# Substitutions in a minibinder against NirD

The target is the nitrite reductase small subunit NirD from Actinomycetes.

Target sequence: MTVELQVAEGWLTVCELSALVPGRGVAALLPDGSQAAVFVDRKGRAYAIGNQDPFTGAHVLSRGLVGSAAGRAFVASPLLKQRFDLESGRCLDDDEVAVRTFPVRTAATSA

Starting binder sequence: MSKEKLIKLVALLNKKLAKEIFGVDTDDPELLKWMAEAAVDYKLEQGKFNSEKSVIDFFIEESGGDKEKGKENYKELLEIVNQ

This is the structural model for those sequences.
């Protein structure tokens, strides 16, 4: 099983699903030069958001602390600990801030 | 202060803040270290963490600008790292 995220060019293969550890993000370099942060929950659901922390500009969200609030998964940035909802990309600590989200799917490994 | 000590110090801050803010008492020290490395690497690249004042400023910032709380956390956690 592979994890894919949707970009303008179509579906981009990021990694094997088995390479994702719940609570540990993976950074993926996109064709446009930006980065995505990819996470999996304990139920095997994958999420993808932009890797850039909008408060600092640092590409660090994949290295953040994953938690949940009111049943919603989030990642807290390593810098300033702002929390970003993994489904919506919205900052839980500042409702005027959000990060990009990407549609994510799992696919059978070809060949 | 060495990069290794900075990472230990920031990892302890991350654990404390996770418990205080989110009510999460994480016991995964490698994840906390990995998270701390990201912050330390970023700050060093920005020319920060070149003085004790710069590290204290980070602790204040992480405490929402609360100078007294940031300084208390710095002192407390530095003592743990120096043990």
């Amino acid at each position: 099983m592979t994890v894919e995220l949707q970009v303008a060019e179509g579906w981009l293969t990021v990694c094997e699903l088995s390479a994702l550890v719940p609570g540990r993000g993976v950074a993926a370099l996109l064709p446009d030069g930006s980065q995505a942060a990819v996470f999996v929950d304990r139920k095997g659901r994958a999420y993808a958001i932009g890797n850039q922390d909008p408060f600092t500009g640092a590409h660090v969200l994949s290295r953040g602390l994953v938690g949940s609030a009111a049943g919603r998964a989030f990642v807290a940035s390593p810098l300033l600990k702002q929390r970003f909802d993994l489904e919506s990309g919205r900052c839980l600590d500042d409702d005027e801030v959000a990060v990009r989200t990407f549609p994510v799917r799992t696919a059978a490994t070809s060949a | 202060m060495s990069k290794e000590k900075l990472i230990k110090l920031v990892a302890l801050l991350n654990k404390k803040l996770a418990k205080e803010i989110f009510g999460v008492d994480t016991d995964d020290p490698e994840l906390l270290k990995w998270m701390a490395e990201a912050a330390v690497d970023y700050k060093l690249e920005q020319g920060k963490f070149n003085s004790e004042k710069s590290v204290i400023d980070f602790f204040i910032e992480e405490s929402g600008g609360d100078k007294e709380k940031g300084k208390e956390n710095y002192k407390e956690l530095l003592e743990i790292v120096n043990q």

All structures and binding effects described here are computed predictions, not experimental observations.

## 1. Asn14Gly and Tyr42His

The first mutant combines Asn14Gly in the binder's first helix with Tyr42His in its second, and predicted affinity decreases. In the starting design, Tyr42 rests against target Thr56 and Leu79, while Asn14 only grazes target Lys81. The mutant cannot be placed reliably on the target. Histidine may cover Leu79 less well, and glycine may loosen the first helix, but the effects cannot be separated.

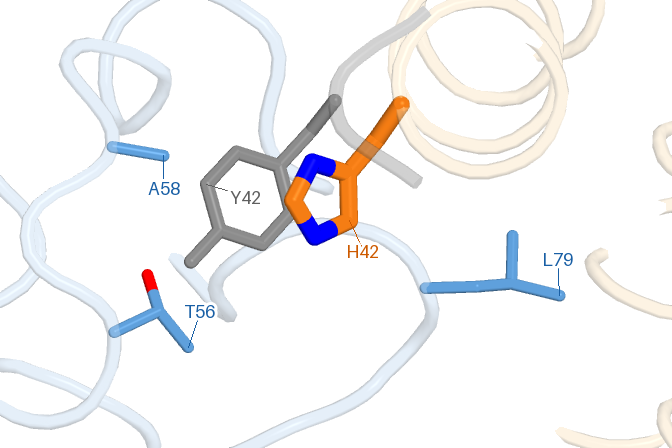
Tyr42His beside target Thr56, Ala58 and Leu79, with the old side chain in gray, the new one in orange and target residues in blue. Only one of the repeated predictions is pictured each time, with dashes for its possible hydrogen bonds; a bond that most other predictions lack is treated as absent in the text.

## 2. Leu31Asp and Trp34Asp

With Leu31Asp and Trp34Asp, both in the second helix, predicted affinity is essentially unchanged. Leu31 has only marginal contact with target Gly23 and Arg24, whereas Asp31 forms a salt bridge with that arginine. Trp34 lies against target Ser62 and Arg63, with a backbone hydrogen bond to the latter; Asp34 replaces these contacts with a salt bridge to Arg63. Charge pairing seems to offset the lost packing, and the starting design is retained.

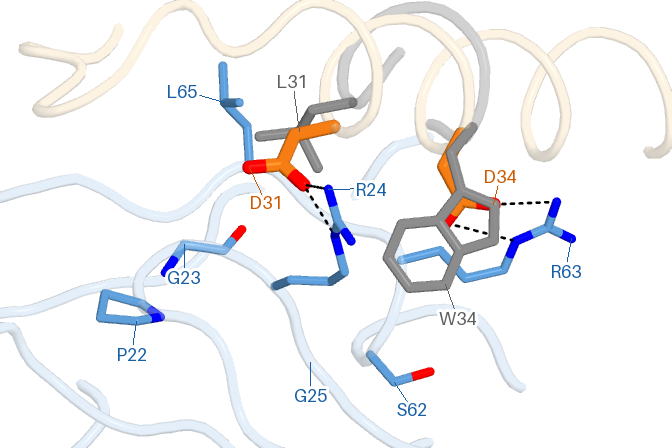
Leu31Asp and Trp34Asp with target residues including Arg24, Ser62 and Arg63.

## 3. Glu61Phe

Glu61Phe, in the third helix, leaves the modelled interface about as good as before. The glutamate has no lasting partner on the target. Phenylalanine reaches target Leu80, but binder Met35 loses contact with target Lys81. The gain and loss may cancel, and the substitution is not kept.

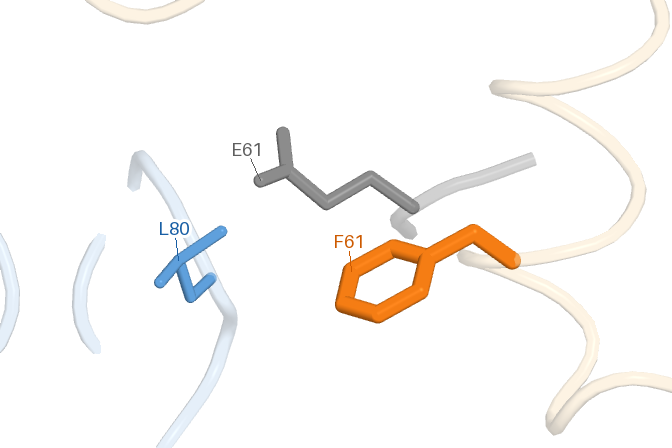
Glu61Phe next to target Leu80.

## 4. Leu17Trp and Glu37Trp

When Leu17Trp and Glu37Trp are introduced together, the modelled interface deteriorates. Leu17, in the first helix, makes no steady target contact, while Glu37, in the second, forms a salt bridge with target Arg63. No dependable binding geometry emerges for the mutant. Tryptophan cannot preserve the charge pair, and its bulk may be hard to accommodate at either site.

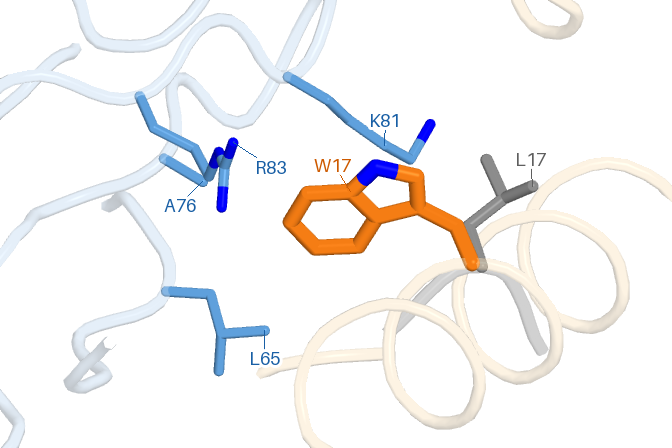
Leu17Trp with target Leu65, Ala76, Lys81 and Arg83.

## 5. Ala38Gly and Tyr42Arg

The second helix receives Ala38Gly and Tyr42Arg, and predicted affinity decreases sharply. Ala38 originally nestles against target Arg63 and Pro78, with Tyr42 one turn along against target Thr56 and Leu79. The mutant's position is uncertain. Glycine removes a packing methyl group and favors helices less, while arginine replaces an aromatic ring with a flexible, charged chain, so either could undermine this face.

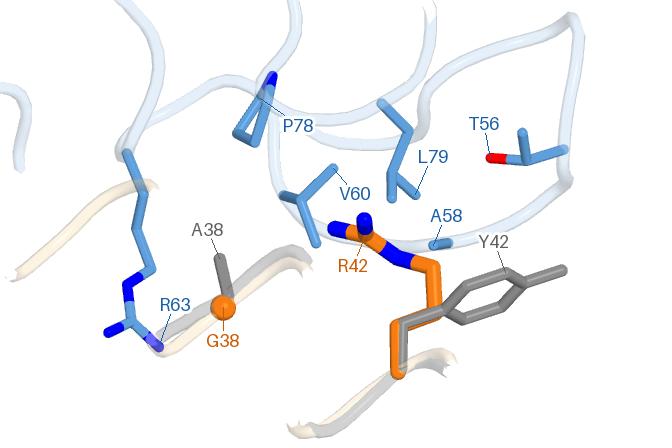
Ala38Gly and Tyr42Arg laid onto the earlier design's pose, near target Thr56, Arg63, Pro78 and Leu79.

## 6. Ala18Trp and Glu62Trp

Pairing Ala18Trp with Glu62Trp makes the modelled interface deteriorate severely. Ala18, in the first helix, just brushes target Leu65, and Glu62, in the third, forms a salt bridge with target Lys81. The mutant has no trustworthy bound arrangement. Crowding near Leu65 and the loss of a polar partner for Lys81 are both plausible causes.

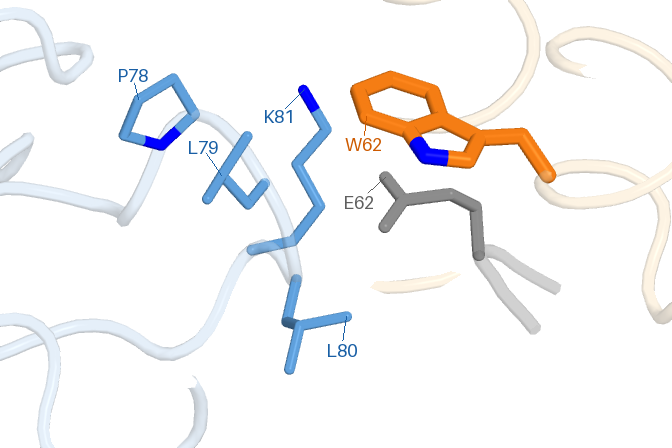
Glu62Trp beside target Pro78, Leu79, Leu80 and Lys81.

## 7. Met35Leu

Met35Leu alone decreases predicted affinity. From the second helix, methionine fits among target Leu65, Pro78 and Lys81; with leucine, the binder is no longer placed with confidence. Both residues are hydrophobic, which suggests that shape matters here: the shorter, branched leucine may be unable to follow the path of the flexible methionine.

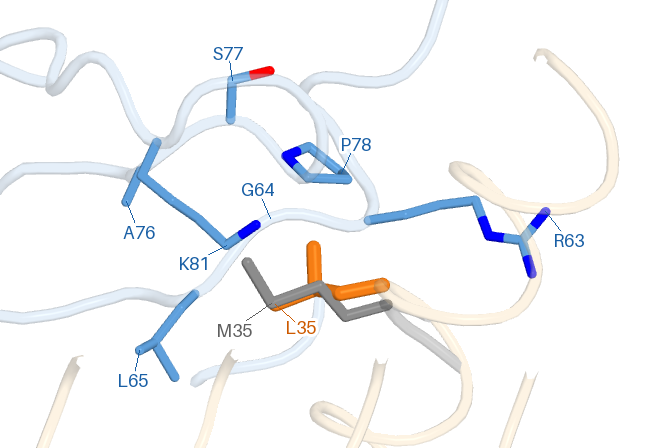
Met35Leu superimposed on the earlier design's pose, with target residues including Leu65, Pro78 and Lys81.

## 8. Trp34Ala

After Trp34Ala, predicted affinity stays about level. Alanine still touches target Arg63 but gives up the backbone hydrogen bond and the contact with target Ser62. Binder Glu37 and Ala38 also disengage from Arg63, and binder Met35 from target Lys81. The contacts do not explain why these losses cost so little. The starting sequence remains the best design so far.

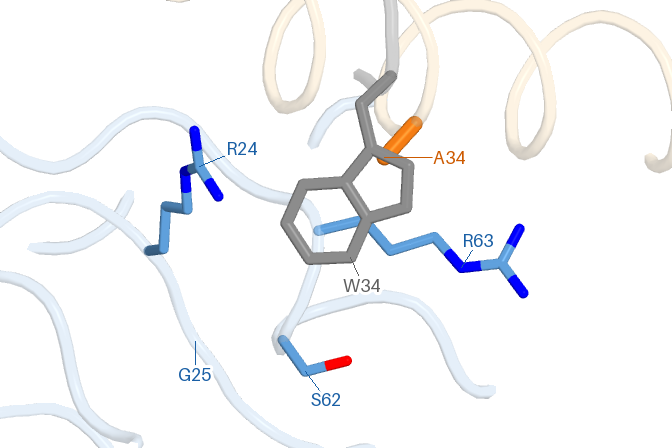
Trp34Ala with target Arg24, Gly25, Ser62 and Arg63.

## 9. Leu17Val and Glu62Asn

With Leu17Val and Glu62Asn, predicted affinity increases greatly. Val17 lightly touches target Lys81, where leucine had no steady contact. Asn62 exchanges the glutamate's salt bridge for a hydrogen bond and packing with Lys81, and also hydrogen-bonds to the backbone of target Leu79. Elsewhere, binder Ala39 meets target Pro78, and binder Lys43 and Phe58 close onto Leu79.

Unlike a carboxylate, an amide can both donate and accept hydrogen bonds, and the shorter side chain may let this target loop sit closer. Neither substitution is tested alone, however. Both are carried forward in the new best design so far.

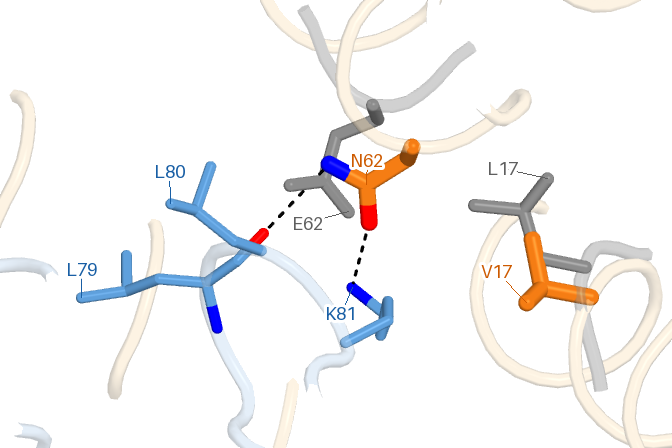
Leu17Val and Glu62Asn with target Leu79, Leu80 and Lys81.

## 10. Glu37Gln

Adding Glu37Gln makes no appreciable difference to predicted affinity. The salt bridge with target Arg63 gives way to a glancing contact from the neutral amide. This charge pair apparently contributes little, perhaps because water competes for both partners. The best design so far keeps Glu37.

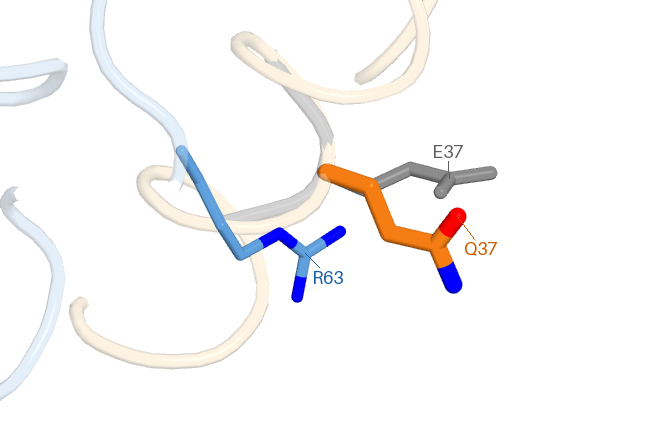
Glu37Gln opposite target Arg63.

## 11. Leu31Asp and Asn62Leu

This mutant carries Leu31Asp and Asn62Leu, and the modelled interface deteriorates markedly. Asp31 pairs with target Arg24 and touches target Leu65. Leu62 lies against target Leu80 but cannot make the asparagine's hydrogen bonds to target Leu79 and Lys81. Binder Val24 and Trp34 gain contact with Leu65, while binder Phe22 loses target Leu65, Phe74 and Ala76.

Because Leu31Asp is tolerated in mutant 2, the lost hydrogen bonds are the likelier cause, although that mutant has other differences and does not settle the matter.

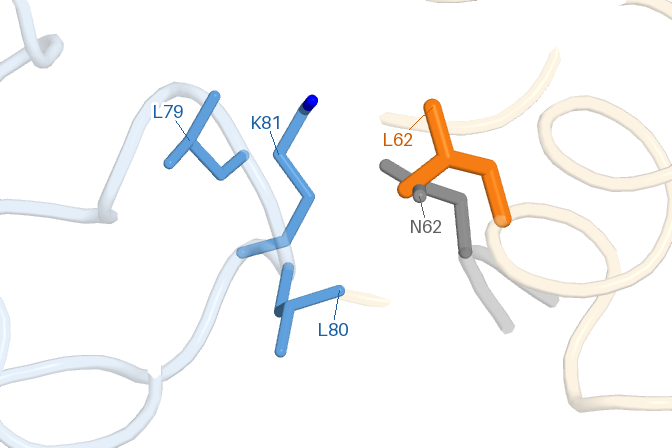
Asn62Leu beside target Leu79, Leu80 and Lys81.

## 12. Tyr42Arg

On its own, Tyr42Arg causes a large decrease in predicted affinity. In the best design so far, Tyr42 lies across target Thr56, Ala58 and Leu79 and hydrogen-bonds to the Thr56 backbone. With arginine, no reliable complex is predicted. The site appears to suit a flat ring tipped with a hydroxyl, a reading consistent with mutants 1 and 5.

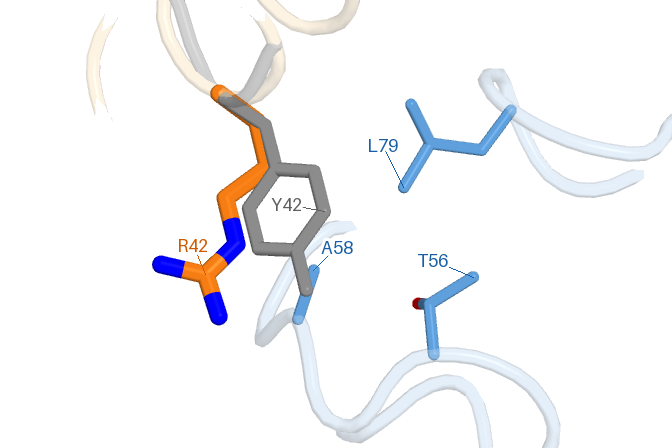
Tyr42Arg laid onto the earlier design's pose, with target Thr56, Ala58 and Leu79.

## 13. Trp34Arg and Met35Phe

The neighboring substitutions Trp34Arg and Met35Phe together decrease predicted affinity. Arg34 stays against target Arg63 and hydrogen-bonds to the backbones of target Gly25 and Ser62, but brings its positive charge close to target Arg24. Phe35 keeps the methionine's partners and adds target Ala76 and Ser77.

Binder Leu31 gains contact with Arg24 and binder Asp41 pairs with Arg63, yet binder Phe22 loses target Phe74, Ala76 and Arg83. Charge repulsion, or displacement of Phe22 by the new ring, may outweigh the added contacts.

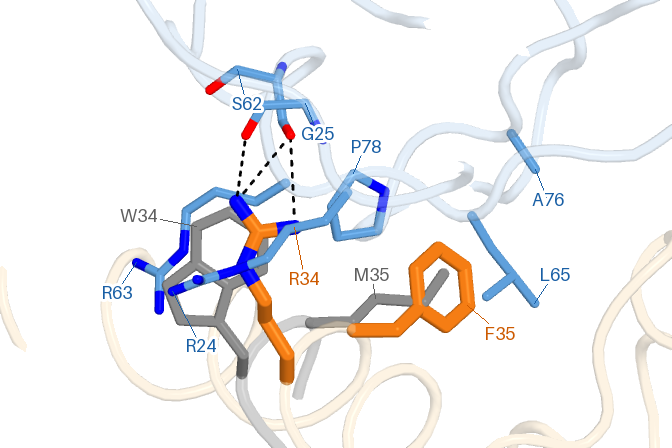
Trp34Arg and Met35Phe among target residues including Arg24, Arg63, Leu65 and Ala76.

## 14. Trp34Tyr

Under Trp34Tyr, the modelled interface deteriorates. Tyrosine preserves both the packing and the backbone hydrogen bond with target Arg63, and the only contact lost is between binder Lys43 and target Leu79. The local contacts offer no clear explanation, particularly since alanine is tolerated here in the starting design.

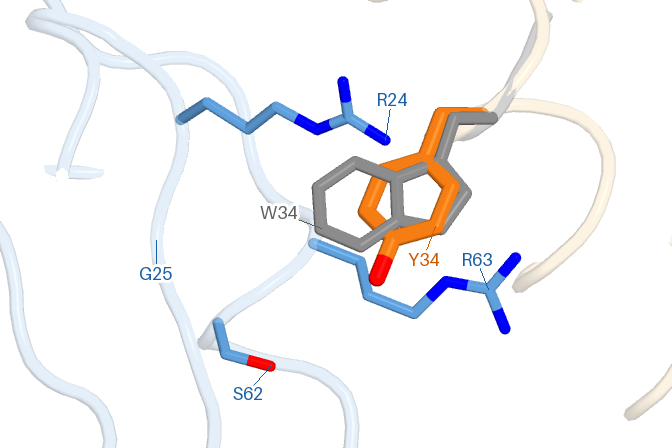
Trp34Tyr with target Arg24, Gly25, Ser62 and Arg63.

## 15. Val24Ile and Thr26Met

Val24Ile and Thr26Met alter the loop between the first two helices, and the modelled interface improves. Val24 only skims target Val66, Gly67 and Phe74, and Thr26 has no steady partner, whereas Ile24 and Met26 both settle against target Leu65. Binder Leu31 gains contact with target Arg24 and binder Ala39 with target Leu79, although binder Phe22 leaves Phe74.

The larger nonpolar side chains probably bury Leu65 more fully, though their separate contributions are unknown. Both join the best design so far.

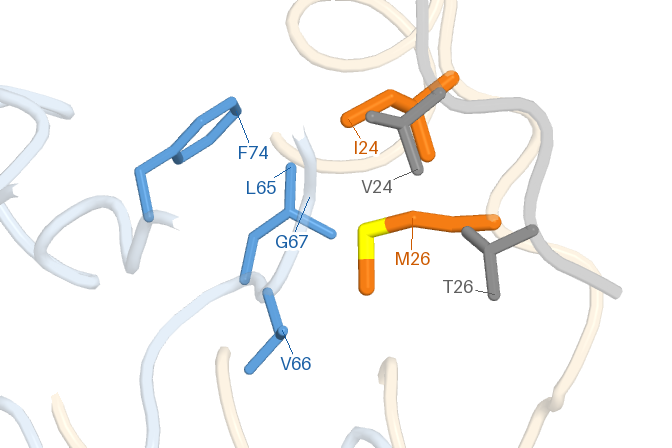
Val24Ile and Thr26Met beside target Leu65, Val66, Gly67 and Phe74.

## 16. Ala18Gly and Asp41Lys

Combining Ala18Gly with Asp41Lys decreases predicted affinity steeply. Gly18 loses the alanine's faint contact with target Leu65, and position 41, in the second helix, has no steady partner before or after. The whole binder shifts: its Phe22 stops packing against target Leu65, Ala76 and Arg83 and makes a backbone hydrogen bond to Arg83 instead. Binder Gly23 forms a main-chain hydrogen bond with target Ser68, and binder Ile24 meets Ala76.

Glycine may destabilize the helix carrying Phe22, or lysine may be unfavorable near the target's arginines. Neither substitution is kept.

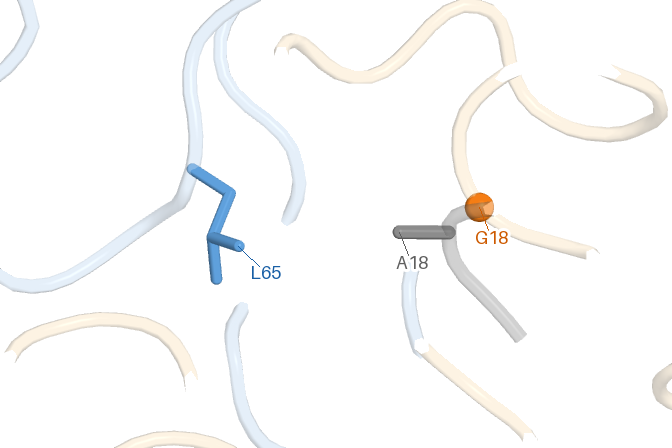
Ala18Gly near target Leu65.

## 17. Ile21Lys

With Ile21Lys in the first helix, predicted affinity increases. Neither side chain makes steady contact with the target. Elsewhere, binder Asn14 comes to rest against target Lys81, and binder Met35 loses target Gly64. These changes do not clearly account for the gain, which may be indirect, as lysine suits a solvent-facing position better than isoleucine does. The substitution is retained.

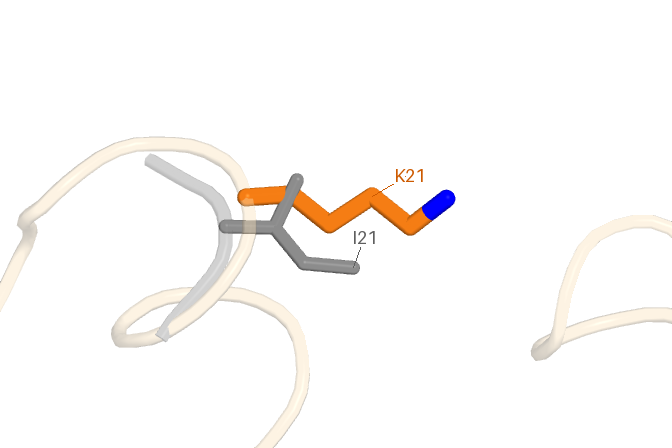
Ile21Lys, with no target residue close enough to be drawn.

## What the predictions favor against NirD

The best design overall carries Leu17Val, Ile21Lys, Val24Ile, Thr26Met and Glu62Asn. Its interface is modelled with confidence, and its predicted affinity is far above that of the starting design.

Final binder sequence: MSKEKLIKLVALLNKKVAKEKFGIDMDDPELLKWMAEAAVDYKLEQGKFNSEKSVIDFFIENSGGDKEKGKENYKELLEIVNQ

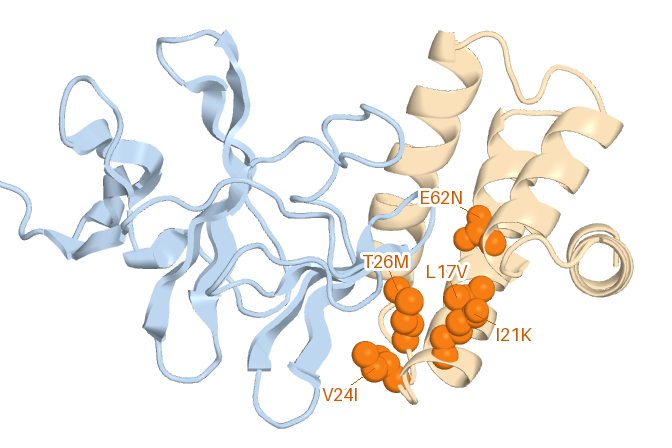
The final complex, with the target in pale blue, the binder in pale orange and side chains that differ from the start as orange spheres.

The predictions favor closely fitted, nonpolar coverage of target Leu65, Pro78 and Leu79. The binder's second helix supplies a flexible methionine at 35, small alanines at 38 and 39, and a tyrosine at 42 that also hydrogen-bonds to the target backbone. Binder Phe22, Ile24 and Met26 gather around Leu65. Phe22 is never substituted, but it loses much of its packing in several poorer mutants.

Beside target Leu79 and Lys81, the favored combination is a short, hydrogen-bonding amide at binder position 62 with valine at 17. Away from direct contact, lysine is preferred to isoleucine at 21. Salt bridges to target Arg24 and Arg63 appear to matter less, since they can come or go with little change in predicted affinity.

Single substitutions argue against leucine at 35, arginine at 42 and tyrosine at 34. Paired substitutions suggest, less certainly, avoiding glycine in the helices, added tryptophans around the interface, a hydrophobic residue at 62 and positive charge beside target Arg24.